Side-chain changes in an antibody against a tetratricopeptide repeat protein

A glutamate on one of the target's helices stands out at this site, surrounded by charged, polar and nonpolar side chains from the antibody. The target is a tetratricopeptide repeat protein from Cytophagales, possibly a single domain of it, and the binder is an antibody Fv. Nothing here comes from a binding experiment: every structure and every effect is predicted.

Target sequence: MQEERLKILLQYLEEEPDEPFNIYGVAMEYLNSNPGKALFYLEQLLNEHPDYVPTYYHAAALYFEMEQFERAKEVYKKGIEIAHQKQNNRAYDELKRAYRMFLDEIE

Starting antibody: VH: QVQLQQPGAELVKPGASVKLSCKASGYTFTKYDMHWVKQRPGRGLEWIGRISPRKNLIKYNEKFKSKATLTVDKPSSTAYMQLSSLTSEDSAVYYCARADPTAAYALRYWGQGTTLTVSS VL: QAVVTQESALTTSPGETVTLTCRSSTGAVANRYLANWVQEKPDHLFTGLIGGTDNRLPGVPARFSGSLIGDKAALTITGAQTEDEAIYFCALSTVNTWVFGGGTKLTVL

Co-folded model of the target and the binder:
Amino acid sequence: MQEERLKILLQYLEEEPDEPFNIYGVAMEYLNSNPGKALFYLEQLLNEHPDYVPTYYHAAALYFEMEQFERAKEVYKKGIEIAHQKQNNRAYDELKRAYRMFLDEIE
Amino acid sequence: QVQLQQPGAELVKPGASVKLSCKASGYTFTKYDMHWVKQRPGRGLEWIGRISPRKNLIKYNEKFKSKATLTVDKPSSTAYMQLSSLTSEDSAVYYCARADPTAAYALRYWGQGTTLTVSS
Amino acid sequence: QAVVTQESALTTSPGETVTLTCRSSTGAVANRYLANWVQEKPDHLFTGLIGGTDNRLPGVPARFSGSLIGDKAALTITGAQTEDEAIYFCALSTVNTWVFGGGTKLTVL
Repeated sequence: MQEERLKILLQYLEEEPDEPFNIYGVAMEYLNSNPGKALFYLEQLLNEHPDYVPTYYHAAALYFEMEQFERAKEVYKKGIEIAHQKQNNRAYDELKRAYRMFLDEIE
Repeated sequence: QVQLQQPGAELVKPGASVKLSCKASGYTFTKYDMHWVKQRPGRGLEWIGRISPRKNLIKYNEKFKSKATLTVDKPSSTAYMQLSSLTSEDSAVYYCARADPTAAYALRYWGQGTTLTVSS
Repeated sequence: QAVVTQESALTTSPGETVTLTCRSSTGAVANRYLANWVQEKPDHLFTGLIGGTDNRLPGVPARFSGSLIGDKAALTITGAQTEDEAIYFCALSTVNTWVFGGGTKLTVL
């Protein structure tokens, strides 16, 4: 985590706290250094911005790393549904591949 | 300067309903979640729920789902909590508190609380 | 639902370092929660101190810090002052759940 970059991202979030890109940026900056905070911000996106497609891959992967397998499954499936509804073919394909790999890993 | 104004006291009879207010100032009301918290005399705090004013998204503590109803009035920057079918168990101080997104949505700002007394 | 447990009371002296702890009945705090700390002074004056387990909120004196110690969350006051005499609540949170502890009454003599 780069402290100077986090400070800038938090400033953007303070200015526009309901902008999903700003919430996502903070989540990504915490992802490796503080997974608990990263998950908190990703869950905020799942609740308040369920149509923000970039959330789903990272949230599901993090639930999987935390061994919350049922929650990871739910998030992958919802992400695939949302990506399909928004005709985001790239995200749809990436999520379906990640979901298949996830299912293979837990079975 | 962020302020959350709550009436100091309410006296109500058992079986009635009451609508507690929390008037926000010093910030853009629709940008932040508002939380409600119950404190009974000599006891700890209980989280009641939160409301996101822009999208009117509400989350309740399951314990309070049938007791509390959270609403907002955007033009007046006021959050409301209605408590129904009041009993002596509802006598408490009730706070509103605003989340701070930059501190992982911690409850940074608190109202001074409304003391609700349910008595015959 | 998790039960959050705190010391009921602690006594310290001005200049001393004191640590308050916060435990979850469901296991290590870090596995499921972020910890929050709130100060209550007379007459129902609540002030947020710590969010995100270790983020000191703006305007909170530097002597207050949040951390994890083993399975517990901790609030440390380094160099306690007489005005720090208060009740301190821990809250463990997810995005959809907040659970408060019973509060620790800190006496500074």

Numbering runs sequentially along each chain and follows no antibody scheme. Antibody residues are marked VH or VL, and unmarked residues belong to the target.

The glutamate is Glu48, which forms a salt bridge with VH Arg50 and lies near the like charge of VH Asp33. CDR-H1 and CDR-H2 reach the target loop from Glu16 to Asp18, while CDR-H3 lies across Leu10, Leu13, Phe40 and Tyr41. VL follows the helical stretch from Lys37 to Asn47. Each round makes one change to the parent sequence, meaning the best design so far.

Round 1. Problem: Determine whether predicted binding rises with asparagine in place of VL Gly52, in CDR-L2. Solution: No, it falls sharply, and the parent sequence stays. The glycine only grazes Lys37, but with asparagine the antibody no longer settles into a reliable modelled position. There may be no room for a side chain here, or the loop may need a backbone shape that suits glycine.

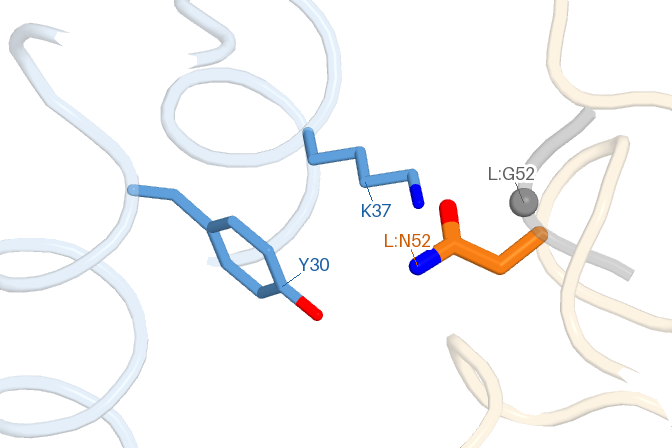
Asparagine in place of VL Gly52 near Tyr30 and Lys37, with the old residue in gray, the new one in orange and target residues in blue. Each close-up shows one of several predicted models, with close polar atoms joined by dashes; the description keeps to bonds found in a majority of the models.

Round 2. Problem: Does lysine in place of VL Ser93, in CDR-L3, do anything to binding? Solution: Yes, it is predicted to weaken it, so serine stays. Lysine rests against Phe40, which serine hardly reaches. Elsewhere VH Lys55 gains a salt bridge to Glu48, while VH Ser52 loses its hydrogen bond there. These mixed shifts give no clear explanation, though a charge beside a nonpolar ring may be costly.

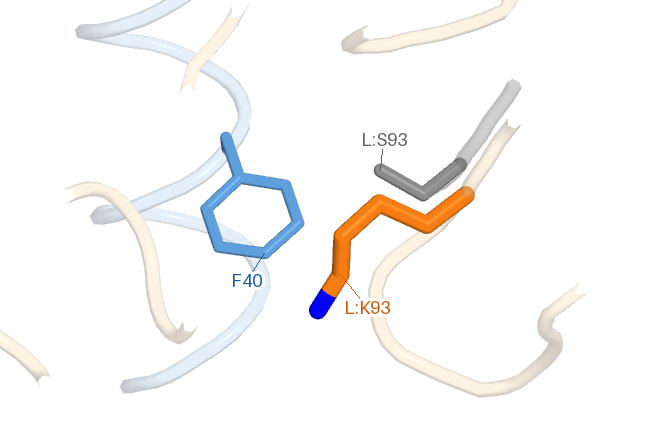
Lysine in place of VL Ser93, shown with Phe40.

Round 3. Problem: What is the likely effect of threonine in place of VH Arg54, in CDR-H2? Solution: Likely no real change in binding, and the parent sequence is kept. Arginine forms a salt bridge with Asp18, whereas the short, neutral threonine only brushes it. The pair seems to add little, as is common when water competes for both charges.

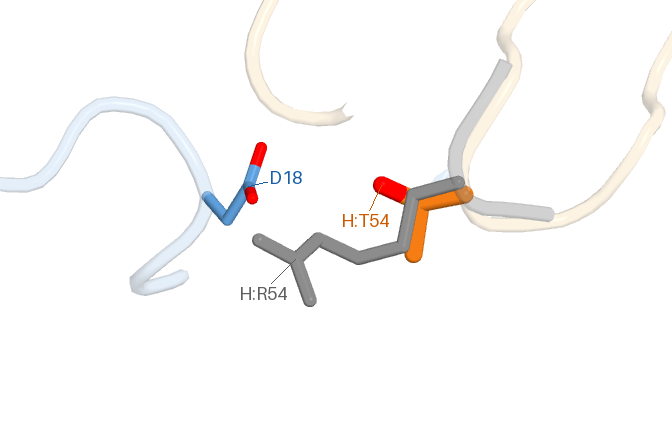
Threonine in place of VH Arg54, shown with Asp18.

Round 4. Problem: Is the variant with proline in place of VL Val95, in CDR-L3, a stronger binder? Solution: Yes, it is predicted to be stronger, and it becomes the parent sequence. Valine lies against Glu43 and Gln44; proline keeps both contacts and adds Phe40. Its compact ring is a good partner for an aromatic side chain and may also steady the loop.

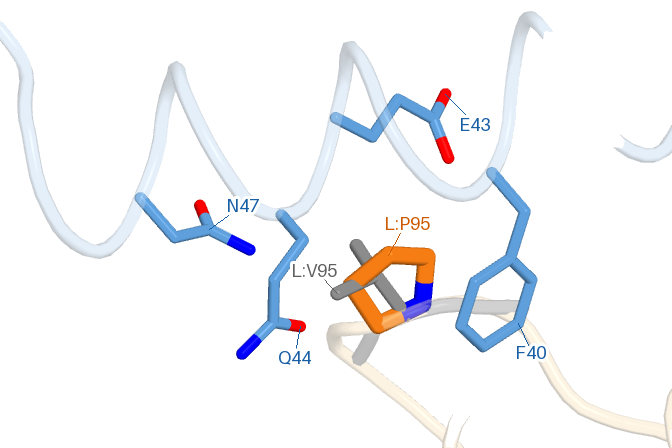
Proline in place of VL Val95, shown with Phe40, Glu43, Gln44 and Asn47.

Round 5. Problem: Rank arginine in place of VH Lys55, in CDR-H2, against the parent sequence: which binds more strongly? Solution: Neither; they look equivalent in the predictions, and lysine stays. Both hydrogen-bond to the backbone of Glu48. Arginine gives up lysine's bond to His49 but leans on Glu48 and forms salt bridges with it and Asp18. This acidic patch appears to accept either base.

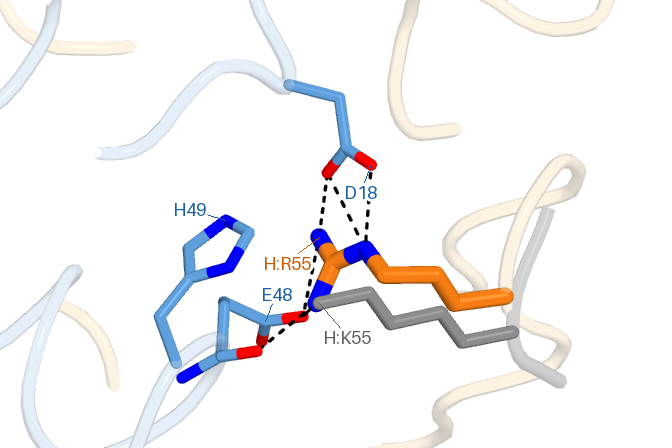
Arginine in place of VH Lys55, shown with Asp18, Glu48 and His49.

Round 6. Problem: Determine whether predicted binding rises with leucine in place of VL Pro95. Solution: No, it falls, and proline stays. Leucine touches Glu43, Gln44 and Asn47 but misses Phe40. The hydrogen bonds from VL Asn96 to Asn47 and from VH Lys55 to His49 disappear, as does the packing of VH Ala104 against Tyr41. A larger hydrophobic group is apparently no substitute for the ring's fit.

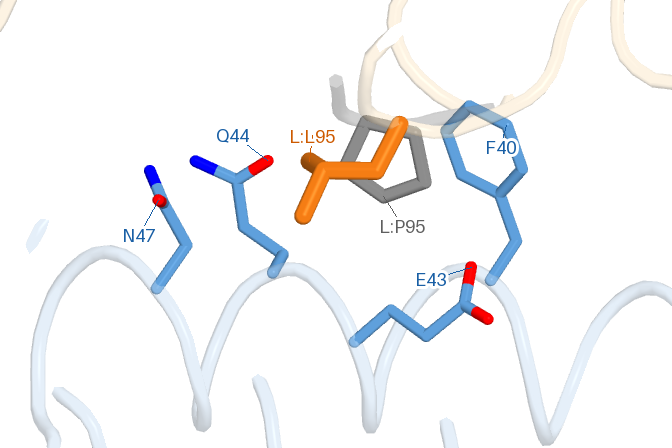
Leucine in place of VL Pro95, shown with Phe40, Glu43, Gln44 and Asn47.

Round 7. Problem: Does glycine in place of VL Pro95 affect binding at all? Solution: Yes, it weakens computed binding, so the parent sequence stands. Proline's packing against Phe40, Glu43 and Gln44 gives way to a backbone hydrogen bond with Asn47. VL Ser93 now meets Phe40 and VL Asn96 bonds to Glu43, but these seem too little to offset the missing ring and a probably looser loop.

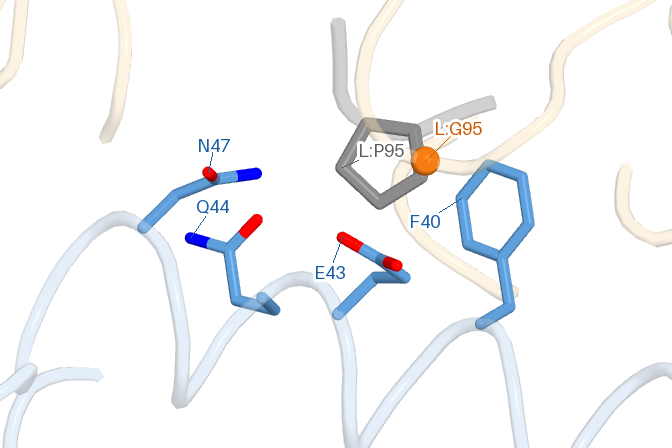
Glycine in place of VL Pro95, shown with Phe40, Glu43, Gln44 and Asn47.

Round 8. Problem: What is the likely effect of glutamate in place of VH Arg54? Solution: Binding is expected to stay about level, and arginine is retained. Glutamate loses the salt bridge to Asp18 and finds no lasting partner, while VH Lys31 loses its hydrogen bond to the Glu15 backbone. Tolerance of a reversed charge suggests that this side chain can turn away into solvent.

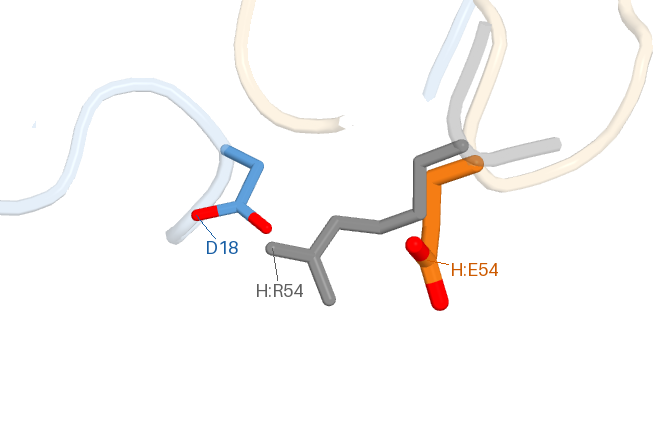
Glutamate in place of VH Arg54, shown with Asp18.

Round 9. Problem: Is the variant with glutamine in place of VH Tyr105, in CDR-H3, a stronger binder? Solution: No, it is predicted to bind about as well, and tyrosine stays. The aromatic ring covers Phe40, Tyr41 and Gln44, while glutamine retains only Phe40. VH Tyr32 trades packing against Pro17 for a hydrogen bond to Glu14, and VH Arg54 switches from Asp18 to Glu16. Such adjustments may compensate, or the ring may matter less than its size suggests.

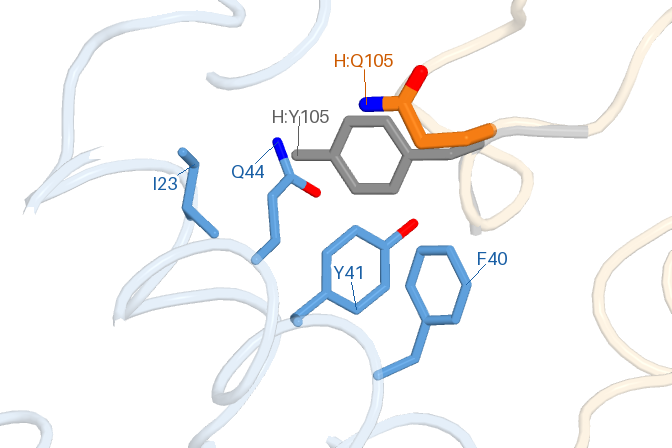
Glutamine in place of VH Tyr105, shown with Ile23, Phe40, Tyr41 and Gln44.

Round 10. Problem: Rank asparagine in place of VH Tyr105 against the parent sequence: which binds more strongly? Solution: Neither has a predicted edge, so the parent sequence continues. The shorter amide also keeps only Phe40. VH Tyr32 again moves from Pro17 to Glu14, and VH Lys55 gains salt bridges to Asp18 and Glu48. Together, the two amides imply that an aromatic ring is optional here.

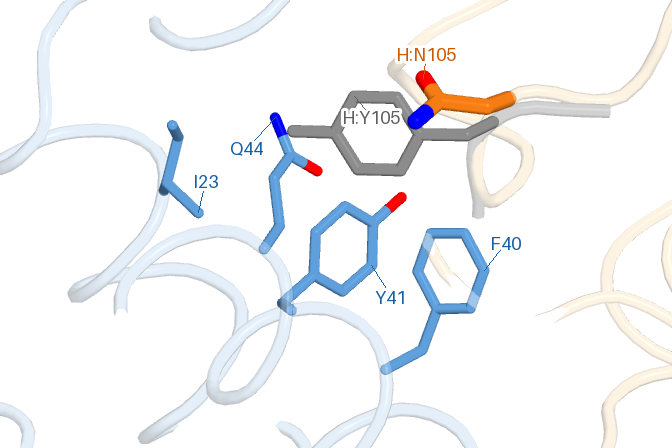
Asparagine in place of VH Tyr105, shown with Ile23, Phe40, Tyr41 and Gln44.

Round 11. Problem: Determine whether predicted binding rises with tyrosine in place of VH Thr102, in CDR-H3. Solution: No, it drops, and threonine stays. The small, branched threonine nestles against Leu10, Leu13 and Glu14 on a target helix, while tyrosine reaches only Leu10. The ring is probably too large to sit in the same spot.

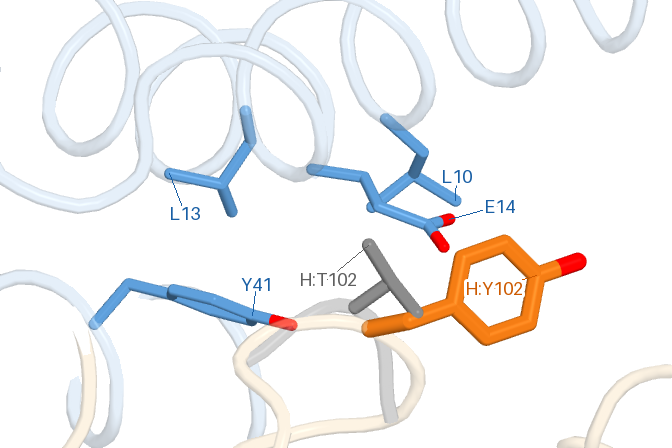
Tyrosine in place of VH Thr102, shown with Leu10, Leu13, Glu14 and Tyr41.

Round 12. Problem: Does phenylalanine in place of VL Asp54, in CDR-L2, do anything to binding? Solution: Yes, it is predicted to weaken it greatly, and the change is dropped. Aspartate forms a salt bridge with Lys37; with phenylalanine, no dependable model of the complex emerges. Lys37 plausibly needs its acidic partner, though this swap cannot separate lost charge from added bulk.

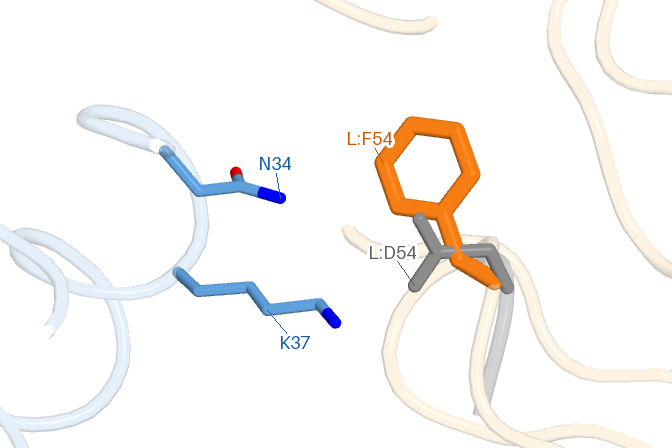
Phenylalanine in place of VL Asp54, overlaid on the parent sequence's pose and shown with Asn34 and Lys37.

Round 13. Problem: What is the likely effect of arginine in place of VH Pro101, in CDR-H3? Solution: Likely a large loss in binding, so proline stays. Proline sits against Leu13 and Pro17, and its backbone hydrogen-bonds to Tyr41. Arginine keeps Pro17 and gains salt bridges with Asp18 and Glu48, but loses Leu13 and the Tyr41 bond. VH Thr102 also leaves Leu13. The new charge pairs seem a poor exchange for snug nonpolar packing and a well-placed backbone.

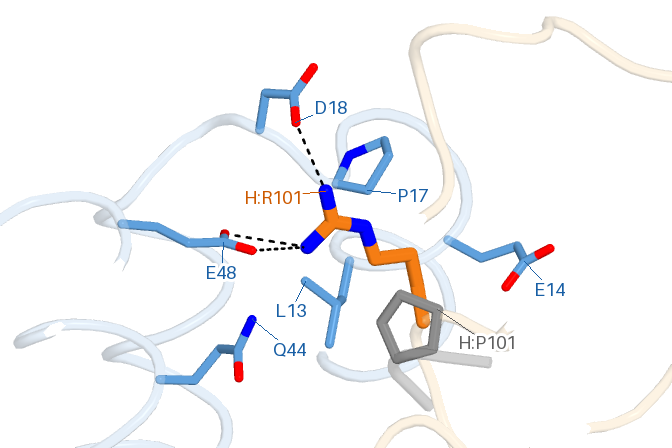
Arginine in place of VH Pro101, shown with Leu13, Glu14, Pro17, Asp18, Gln44 and Glu48.

Round 14. Problem: Is the variant with lysine in place of VL Pro95 a stronger binder? Solution: No, it is predicted to be far weaker, and proline is kept. Lysine lies along Glu43 and Gln44 without forming a salt bridge. The Phe40 contact is lost, and VH Ala104 parts from Tyr41. Leucine and glycine lose these contacts too, so the steeper fall may reflect an unpaired charge in the interface.

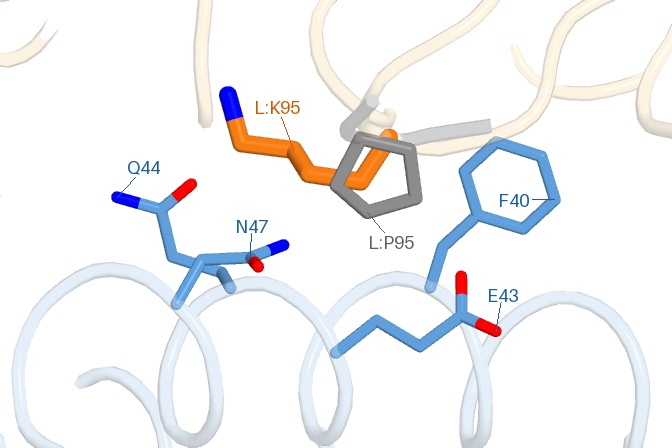
Lysine in place of VL Pro95, shown with Phe40, Glu43, Gln44 and Asn47.

Round 15. Problem: Rank lysine in place of VH Arg54 against the parent sequence: which binds more strongly? Solution: Neither; computed binding is much the same, and arginine remains. Lysine preserves the salt bridge with Asp18. Since threonine and glutamate do about as well without it, the position appears largely indifferent to charge.

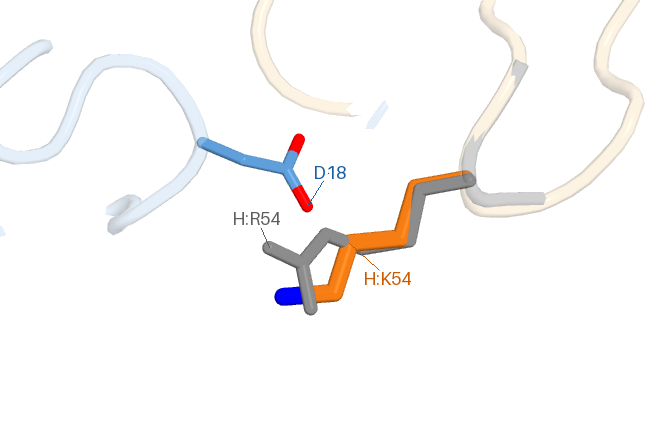
Lysine in place of VH Arg54, shown with Asp18.

Round 16. Problem: Determine whether predicted binding rises with tyrosine in place of VH Ser52, in CDR-H2. Solution: Yes, it rises, and this variant becomes the parent sequence. Serine offers a hydrogen bond to Glu48, whereas tyrosine spreads across Asp18, Glu48 and His49. VH Lys31 also settles against Asp18, giving up its bond to the Glu15 backbone. The broad ring probably fills space that serine leaves open between two target loops.

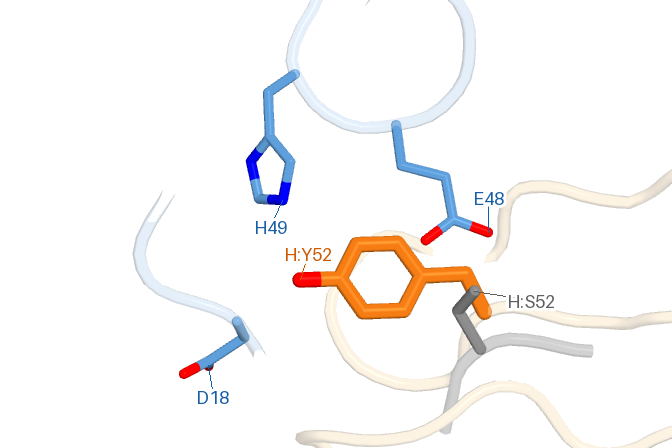
Tyrosine in place of VH Ser52, shown with Asp18, Glu48 and His49.

Round 17. Problem: Does proline in place of VH Leu57, in CDR-H2, affect binding at all? Solution: Yes, it weakens predicted binding severely, so leucine stays. Leucine rests against Glu48, while proline only skims Asn47 and Glu48. VH Tyr52 loses His49, and VH Lys55 loses its bond to the Glu48 backbone. These wider losses suggest that proline distorts the loop as well as removing cover from Glu48.

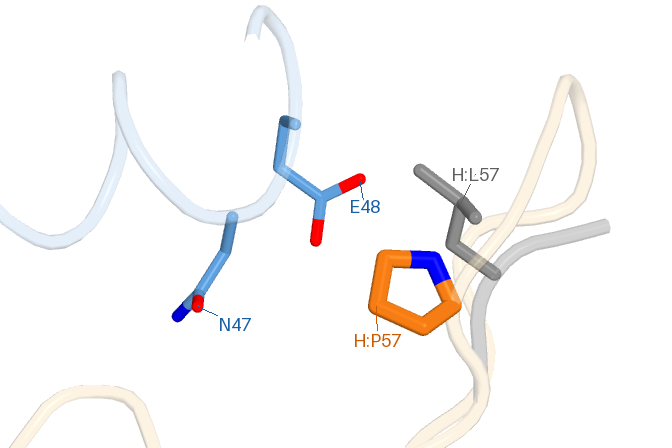
Proline in place of VH Leu57, shown with Asn47 and Glu48.

The best design overall comes from round 16 and carries proline in place of VL Val95 and tyrosine in place of VH Ser52. It is predicted to bind far better than the starting antibody, with a confidently modelled interface.

Final antibody: VH: QVQLQQPGAELVKPGASVKLSCKASGYTFTKYDMHWVKQRPGRGLEWIGRIYPRKNLIKYNEKFKSKATLTVDKPSSTAYMQLSSLTSEDSAVYYCARADPTAAYALRYWGQGTTLTVSS VL: QAVVTQESALTTSPGETVTLTCRSSTGAVANRYLANWVQEKPDHLFTGLIGGTDNRLPGVPARFSGSLIGDKAALTITGAQTEDEAIYFCALSTPNTWVFGGGTKLTVL

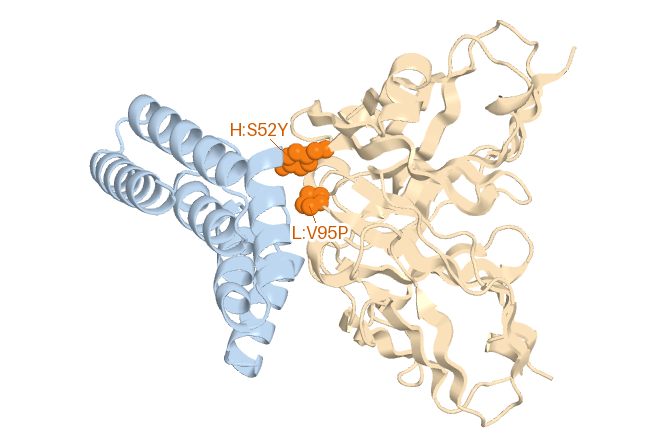
The final complex, with the target in pale blue, the antibody in pale orange and the side chains that differ from the start as orange spheres.

For this target, the predictions favor close-fitting shapes over extra salt bridges. In CDR-H3 they favor proline at VH 101 against Leu13 and Pro17, and a small side chain such as threonine at VH 102 against Leu10 and Leu13. Around Glu48 they favor tyrosine at VH 52 and leucine at VH 57. On VL, they favor proline at 95 against Phe40, serine at 93, and glycine at 52 with aspartate at 54 beside Lys37.

There appears to be more freedom at VH 54, which accepts basic, acidic or neutral side chains, at VH 55, which takes either lysine or arginine, and at VH 105, where amides can replace the ring. The salt bridge from VH Arg50 to Glu48 persists, but its worth is untested.

The predictions argue against long basic side chains at VH 101, VL 93 and VL 95, even on this acidic target. They also disfavor aromatic bulk at VH 102 or VL 54, asparagine at VL 52, leucine or glycine at VL 95, and proline at VH 57.